Substitutions in a minibinder against ThiS

Our target is the thiamine biosynthesis protein ThiS from Piscirickettsiaceae.

Here is its sequence: MTTISVRINDEIMTLPCGLSISELLTQLDYQQQNFAVALNETFVPRSQHATTPIQADDSIEIVAPMQGG

And here is the 86-residue minibinder we start from: GLVDDKNGNPVIEFVRKESKSRIIPEMRASRSLRRLISDEAYNAILLTLEEVGLYPIAILAKRVLSRKYGLKNLRAIPIHIDLDNQ

In silico complex, binder last:
């Protein structure tokens, strides 16, 4: 199994190669649908999560809604 | 247009105007900031604002834009306006 190293919210993580942003969010067990995501300093709208691949050494910022209640 | 703050710091405002029938998102960047952001990048931020809540986009924008453009004191301001109860 081939793995890659990426930065997510300033932490280095090892992931299987071939994941999309959508698949990453699922693996991190995020229950909410409305995350703000940037990849390599470029905002990635939700409509592009499933079609945006993650590559080695990518830098990803993910911000979930803080609970409003 | 929106201007930098009194100390010359760049500003971006994320506005959510809300009524019973609709939600109206708006985004405004001060002139110094707007000049740094390509139209394509600006549109991607706007689409993100339309899809997510006001605070996640403000947090992400402050971090990402500050890092991308080397801005120490970028202000990302979330603004909620309740159109039914003003």

None of these binders has been made or tested, so every structure and every effect on binding is a prediction.

We begin with A44G/K68E in the binder, and predicted affinity falls sharply. In the starting design, A44 on helix 2 rests against the target's F43, while K68 on helix 3 touches the target's E41 and hydrogen-bonds to its backbone. The variant has no reliable placement on the target. Glycine may loosen the helix, and glutamate may be repelled by E41, but we cannot separate the two effects. We keep the starting design.

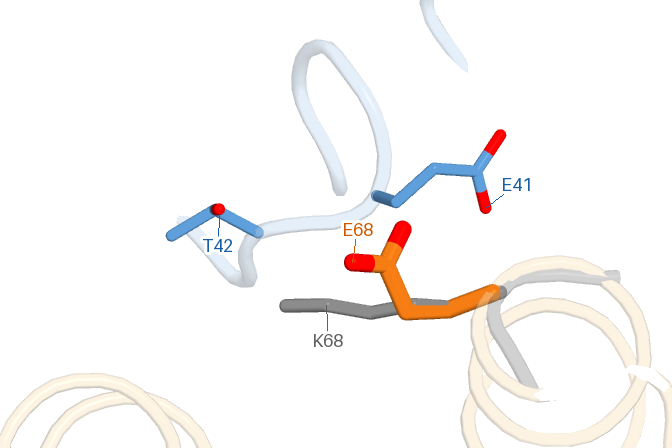
K68E beside target residues E41 and T42, with the old side chain in gray, the new one in orange and the target's residues in blue. Each close-up shows one of several predicted models, with close polar atoms joined by dashes; some don't hold up in repeat predictions, and the text doesn't count them.

Next comes R67W, on helix 3, which makes a far poorer predicted binder. The arginine lies against the target's E41 and forms a salt bridge with its E61. With tryptophan there, the model cannot settle on a complex. A bulky, uncharged ring probably fits badly between these acidic side chains.

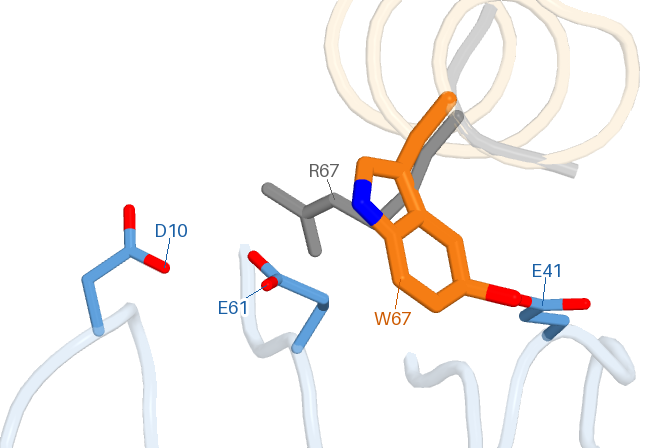
R67W with the target's D10, E41 and E61.

With E51V/P56I, the design is much less likely to bind, by the model. The binder's E51, on helix 2, normally touches the target's P45 and R46 and hydrogen-bonds to the R46 backbone. Its P56, on helix 3, nestles against the target's V63, A64 and P65. Valine cannot make that hydrogen bond, and isoleucine has a different shape from proline, so either could be why no dependable arrangement emerges.

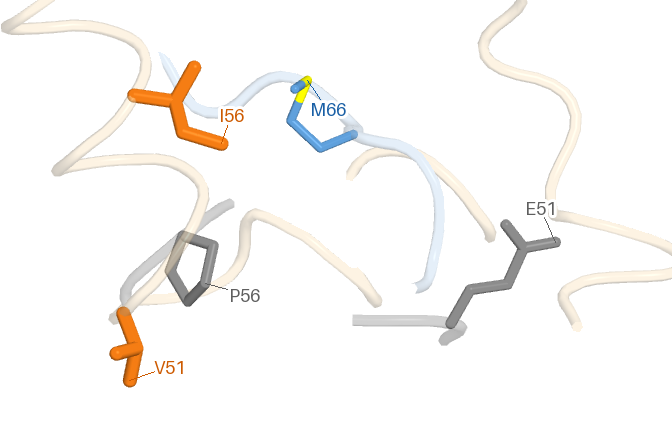
E51V/P56I with the target's M66, the old binder laid onto the new pose.

Now take R63M/K68Q, both on helix 3. The pair is predicted to be harmful. Methionine still touches the target's E61 but gives up the arginine's salt bridge, and glutamine still touches the target's E41 but lacks the lysine's hydrogen bond to the backbone. The binder's V52 also loses contact with the target's A36. Removing positive charges beside an acidic patch is a plausible cause, though we cannot say which substitution costs more.

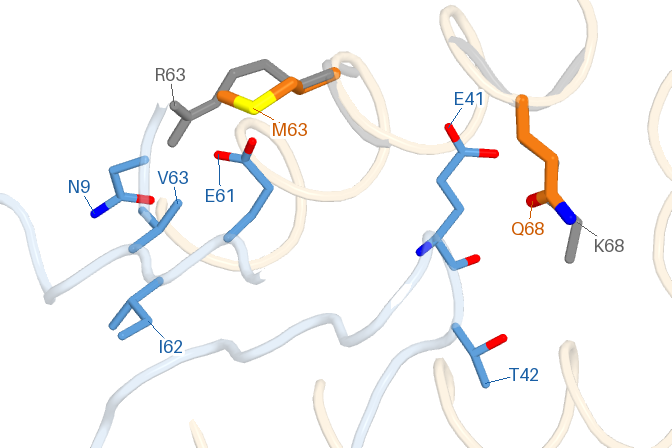
R63M/K68Q among target residues N9, E41, T42, E61, I62 and V63.

Still working from the starting design, we come to Y55H/A76V, and predicted affinity rises. The tyrosine on helix 3 has no consistent partner on the target, whereas the histidine lies against the target's M66. Position 76, on the binder's strand 3, makes no lasting target contact with either side chain. The new contact may help, or valine, which generally suits strands, may steady the fold. The pair shares the credit, and this becomes the best design so far.

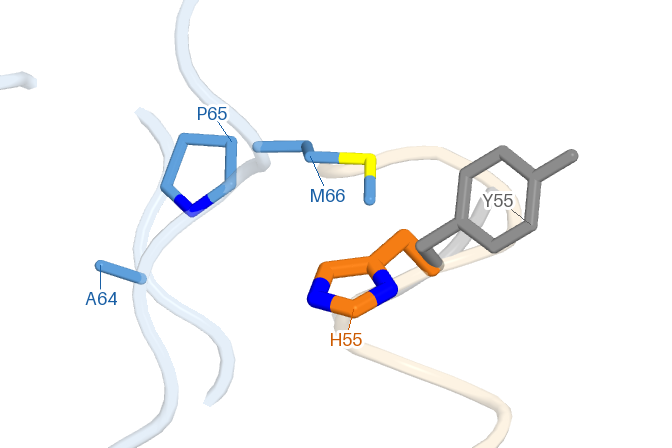
Y55H near the target's A64, P65 and M66.

Adding V52I, on helix 2, gives a poorer predicted binder. Valine fits against the target's N34, F35 and A36. Isoleucine keeps the first two but trades A36 for the target's R46, and the binder's T48 loses A36 as well. The binder's E51 gains hydrogen bonds to the target's S47, apparently without making up the difference. Perhaps the extra methyl group lifts the helix away from A36. Valine stays.

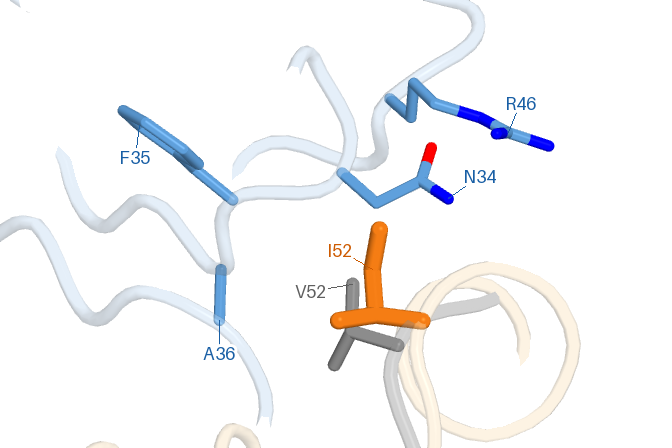
V52I with N34, F35, A36 and R46 of the target.

The next substitution, I57V on helix 3, is predicted to be helpful. Isoleucine presses on the target's F43, while valine only grazes that ring and the target's A36. The neighbours rearrange too: the binder's A61 now meets F43, its V64 and L65 leave that ring, and V64 also leaves the target's A38. A smaller side chain may let the helix seat more comfortably, although the contacts alone do not explain the gain. We carry I57V forward with Y55H/A76V.

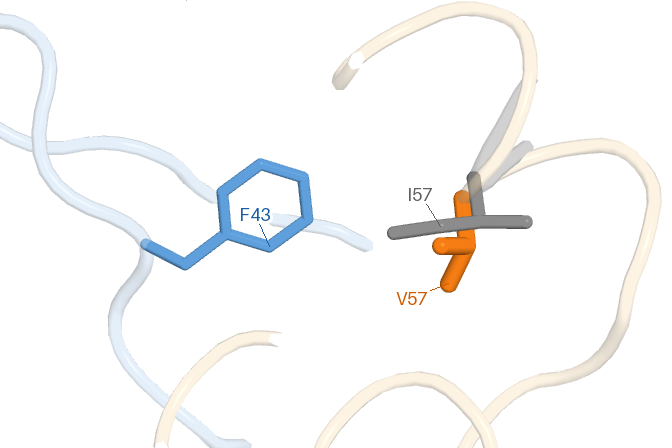
I57V next to the target's F43.

With Y42F, on helix 2, predicted affinity is about the same as for the best design so far. Neither ring makes a persistent contact with the target, so the lost hydroxyl presumably has little to do at the interface. The substitution is not kept.

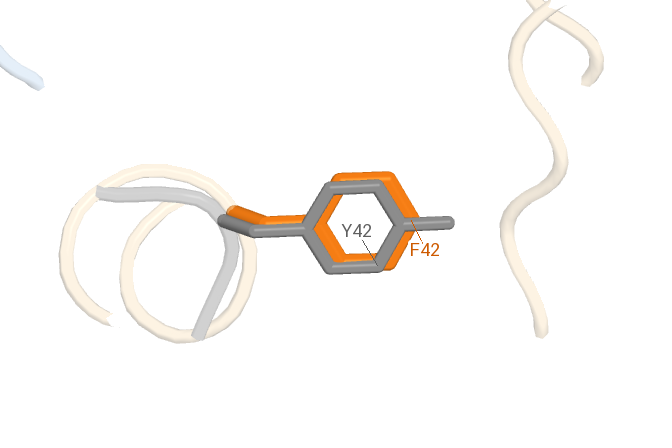
Y42F, with no target residue near enough to be drawn.

Turning to E51D/P56W, we see predicted affinity fall steeply. In the best design so far, E51 hydrogen-bonds to the backbone of the target's R46 and S47 and to the S47 side chain, while P56 still sits against the target's V63, A64 and P65. The variant cannot be placed with any certainty. Aspartate keeps the charge but may be too short for those bonds, and tryptophan puts a large ring where a compact one was.

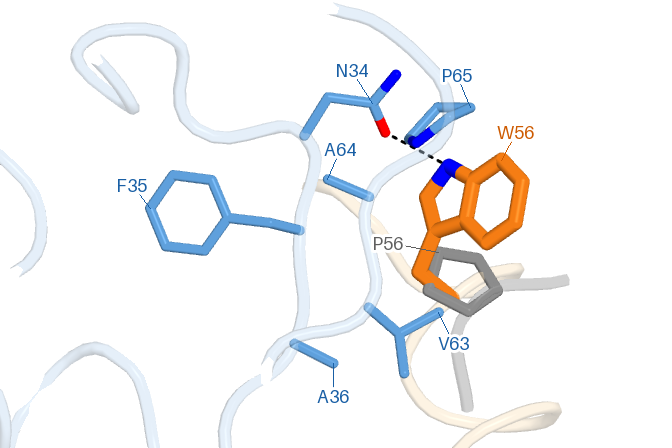
P56W amid target residues N34, F35, A36, V63, A64 and P65.

The variant E51P/V64A is far less likely to bind, by the model. Proline cannot supply the glutamate's hydrogen bonds to the target's R46 and S47, and it may distort helix 2. On helix 3, alanine shortens a side chain that touches the target's E41. No trustworthy complex remains to inspect, so although proline is the natural suspect, its share of the loss is unknown.

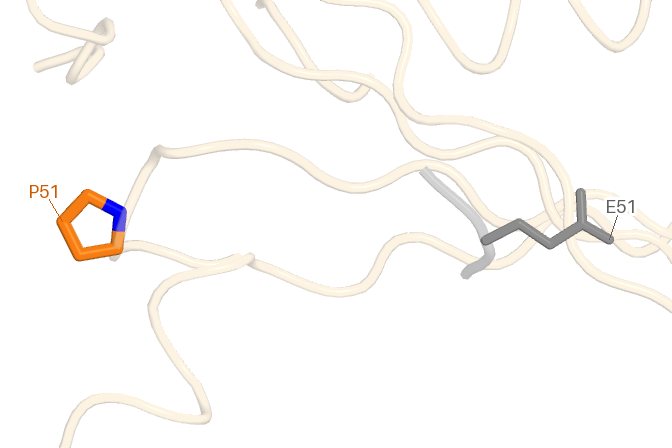
E51P, with the old binder laid onto the new pose and no target residue close enough to draw.

What about A44N/R63K? Together they are predicted to be harmless, with no clear gain. Asparagine touches the target's F43 and P45 just as alanine does. Lysine preserves the salt bridge to the target's E61 and adds one to its D10. Nearby, the binder's R67 also pairs with D10 but leaves the target's E41, and the binder's V64 reaches the target's A38. Extra salt bridges need not improve a design, perhaps because exposed charges are already well served by water. The best design so far stands.

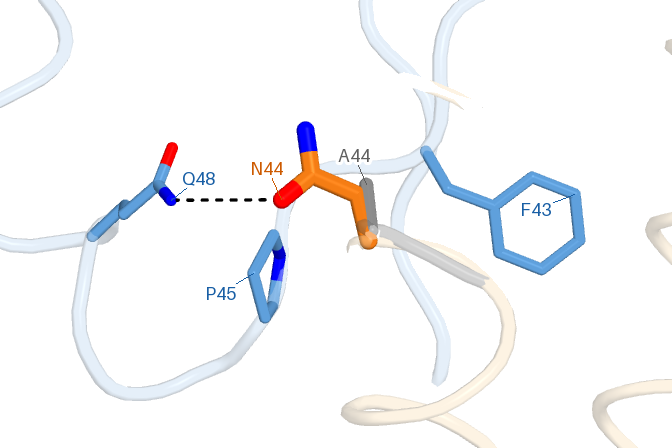
A44N alongside the target's F43, P45 and Q48.

V64I, on helix 3, leaves predicted affinity essentially unchanged. Valine touches the target's E41, and isoleucine keeps that contact while extending to the target's A38. There seems to be room for another methyl group here but little reward for it, and we stay with valine.

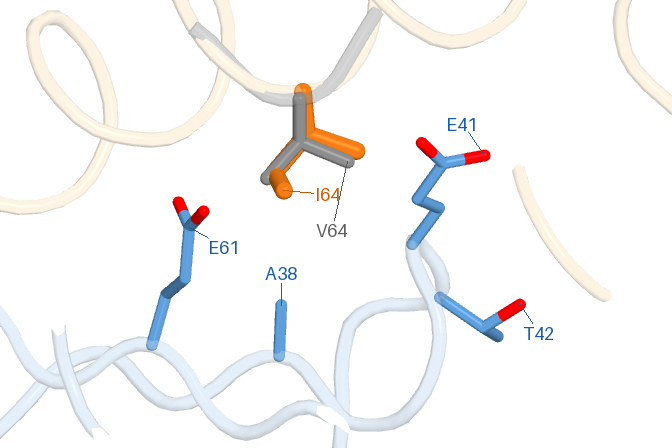
V64I with target residues A38, E41, T42 and E61.

On the same helix, L60P/R67K yields a much poorer predicted binder. L60 lies at the heart of the interface, against the target's A36, V37, A38, F43, E61 and V63. With proline the binder shifts, and this position touches only the target's M66. The binder's A44 comes off the target's F43 and P45, and its P56 comes off V63, although its V64 picks up A38 and F43. The new lysine still touches the target's E41 and forms salt bridges with D10 and E61. That makes proline the likelier cause, since it removes a large hydrophobic side chain and tends to break helices.

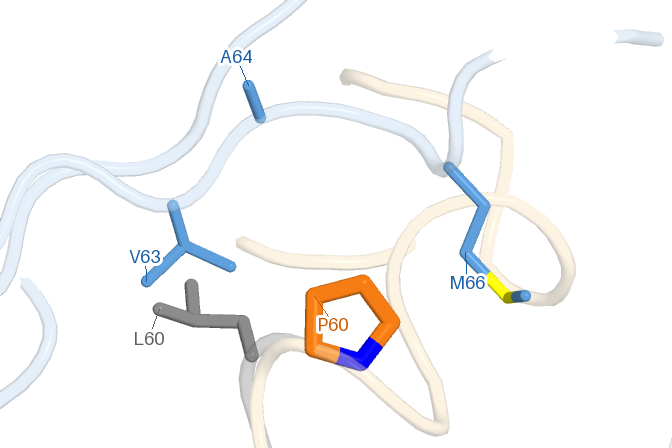
L60P with the target's V63, A64 and M66, the old binder laid onto the new pose.

Now we have P56W on its own, and predicted affinity falls. Tryptophan retains the proline's contacts with the target's V63, A64 and P65, and it also touches the target's N34 and hydrogen-bonds to its backbone. Those contacts do not account for the decline, though the bulk may be awkward to accommodate. The loss is smaller than with E51D/P56W, which suggests that shortening the glutamate did harm in that pair.

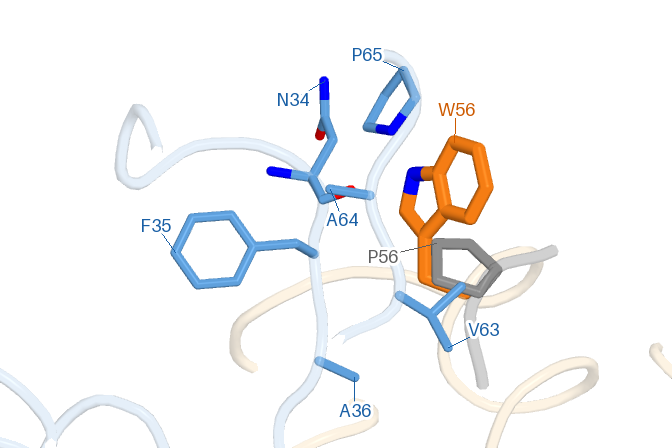
P56W with the target's N34, F35, A36, V63, A64 and P65.

I45N, on helix 2, makes the design less likely to bind, by the model. Both side chains touch the target's F43, and the binder's V64 gains a contact with the target's A38. The difference probably lies in the chemistry: a polar amide gives up favorable interactions with water to sit against a phenyl ring, while isoleucine benefits from being buried there.

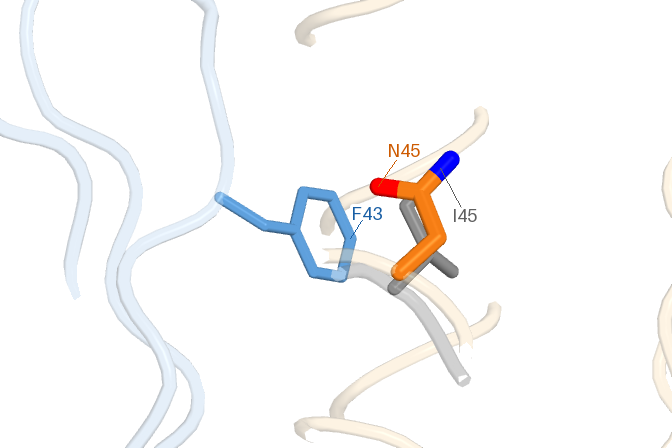
I45N beside F43 of the target.

Taken alone, R67K is predicted to be harmless, though no better, and it is not carried forward. Lysine keeps the contact with the target's E41 but loses the salt bridge to its E61, so that bridge appears dispensable. This points again to proline as the problem in L60P/R67K, and it suggests that the trouble with R67W goes beyond a missing salt bridge.

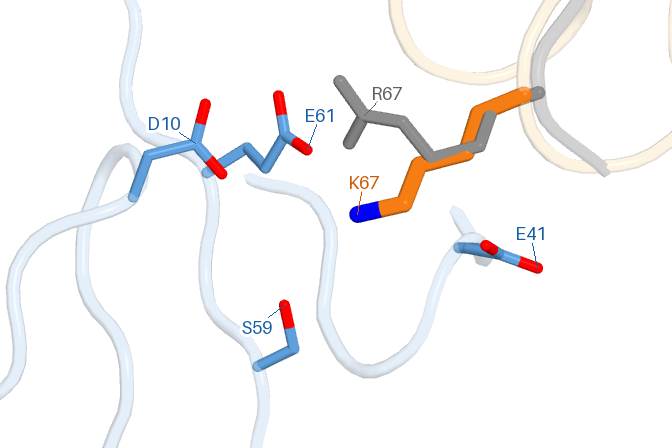
R67K among the target's D10, E41, S59 and E61.

With H55G, on helix 3, predicted affinity holds roughly level, and we keep histidine. In the best design so far, H55 no longer has a steady contact with the target, and glycine has none either. The earlier contact with the target's M66 therefore seems inessential, which is a reason for caution in crediting it with the gain from Y55H/A76V.

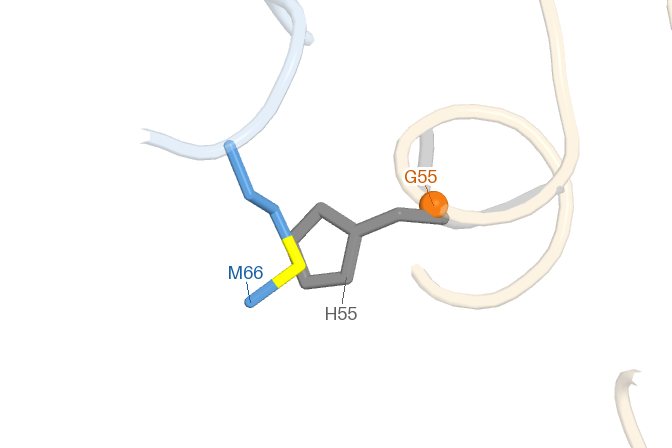
H55G with the target's M66.

The best design overall carries Y55H/I57V/A76V. It is a far better predicted binder than the starting design, and its interface is modelled with confidence.

Here is its sequence: GLVDDKNGNPVIEFVRKESKSRIIPEMRASRSLRRLISDEAYNAILLTLEEVGLHPVAILAKRVLSRKYGLKNLRVIPIHIDLDNQ

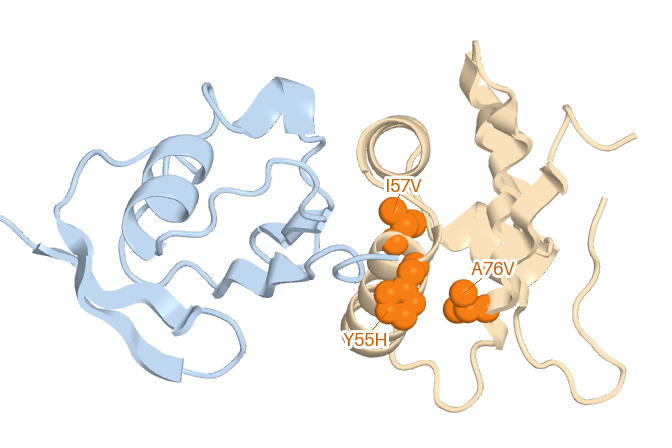
The whole final complex, with the target in pale blue, the binder in pale orange and the side chains that differ from the start as orange spheres.

So what does ThiS want from a binder? The predictions favor two helices covering the target's F43 and the neighbouring strand surface around A36, A38 and V63. On the binder, that means leucine at 60 in the centre and a hydrophobic side chain at 45, supported by A44, L47, T48, I59 and A61. Around this core they favor modest size, with valine over isoleucine at 52 and 57, and proline over tryptophan at 56.

At one edge, the predictions favor glutamate at binder position 51, long enough to hydrogen-bond to the target's R46 and S47. At the other, they favor long, positive side chains at 63, 67 and 68, facing the target's E41 and E61. Lysine serves about as well as arginine at 67, and apparently at 63, although the evidence for 51, 63 and 68 comes only from paired substitutions. Binder positions 42, 55 and 64 tolerate the single substitutions tried there.

What the predictions advise against is proline at binder position 60 and probably at 51, tryptophan at 56 or 67, a polar side chain at 45, and stripping positive charge from the face that meets the target's glutamates.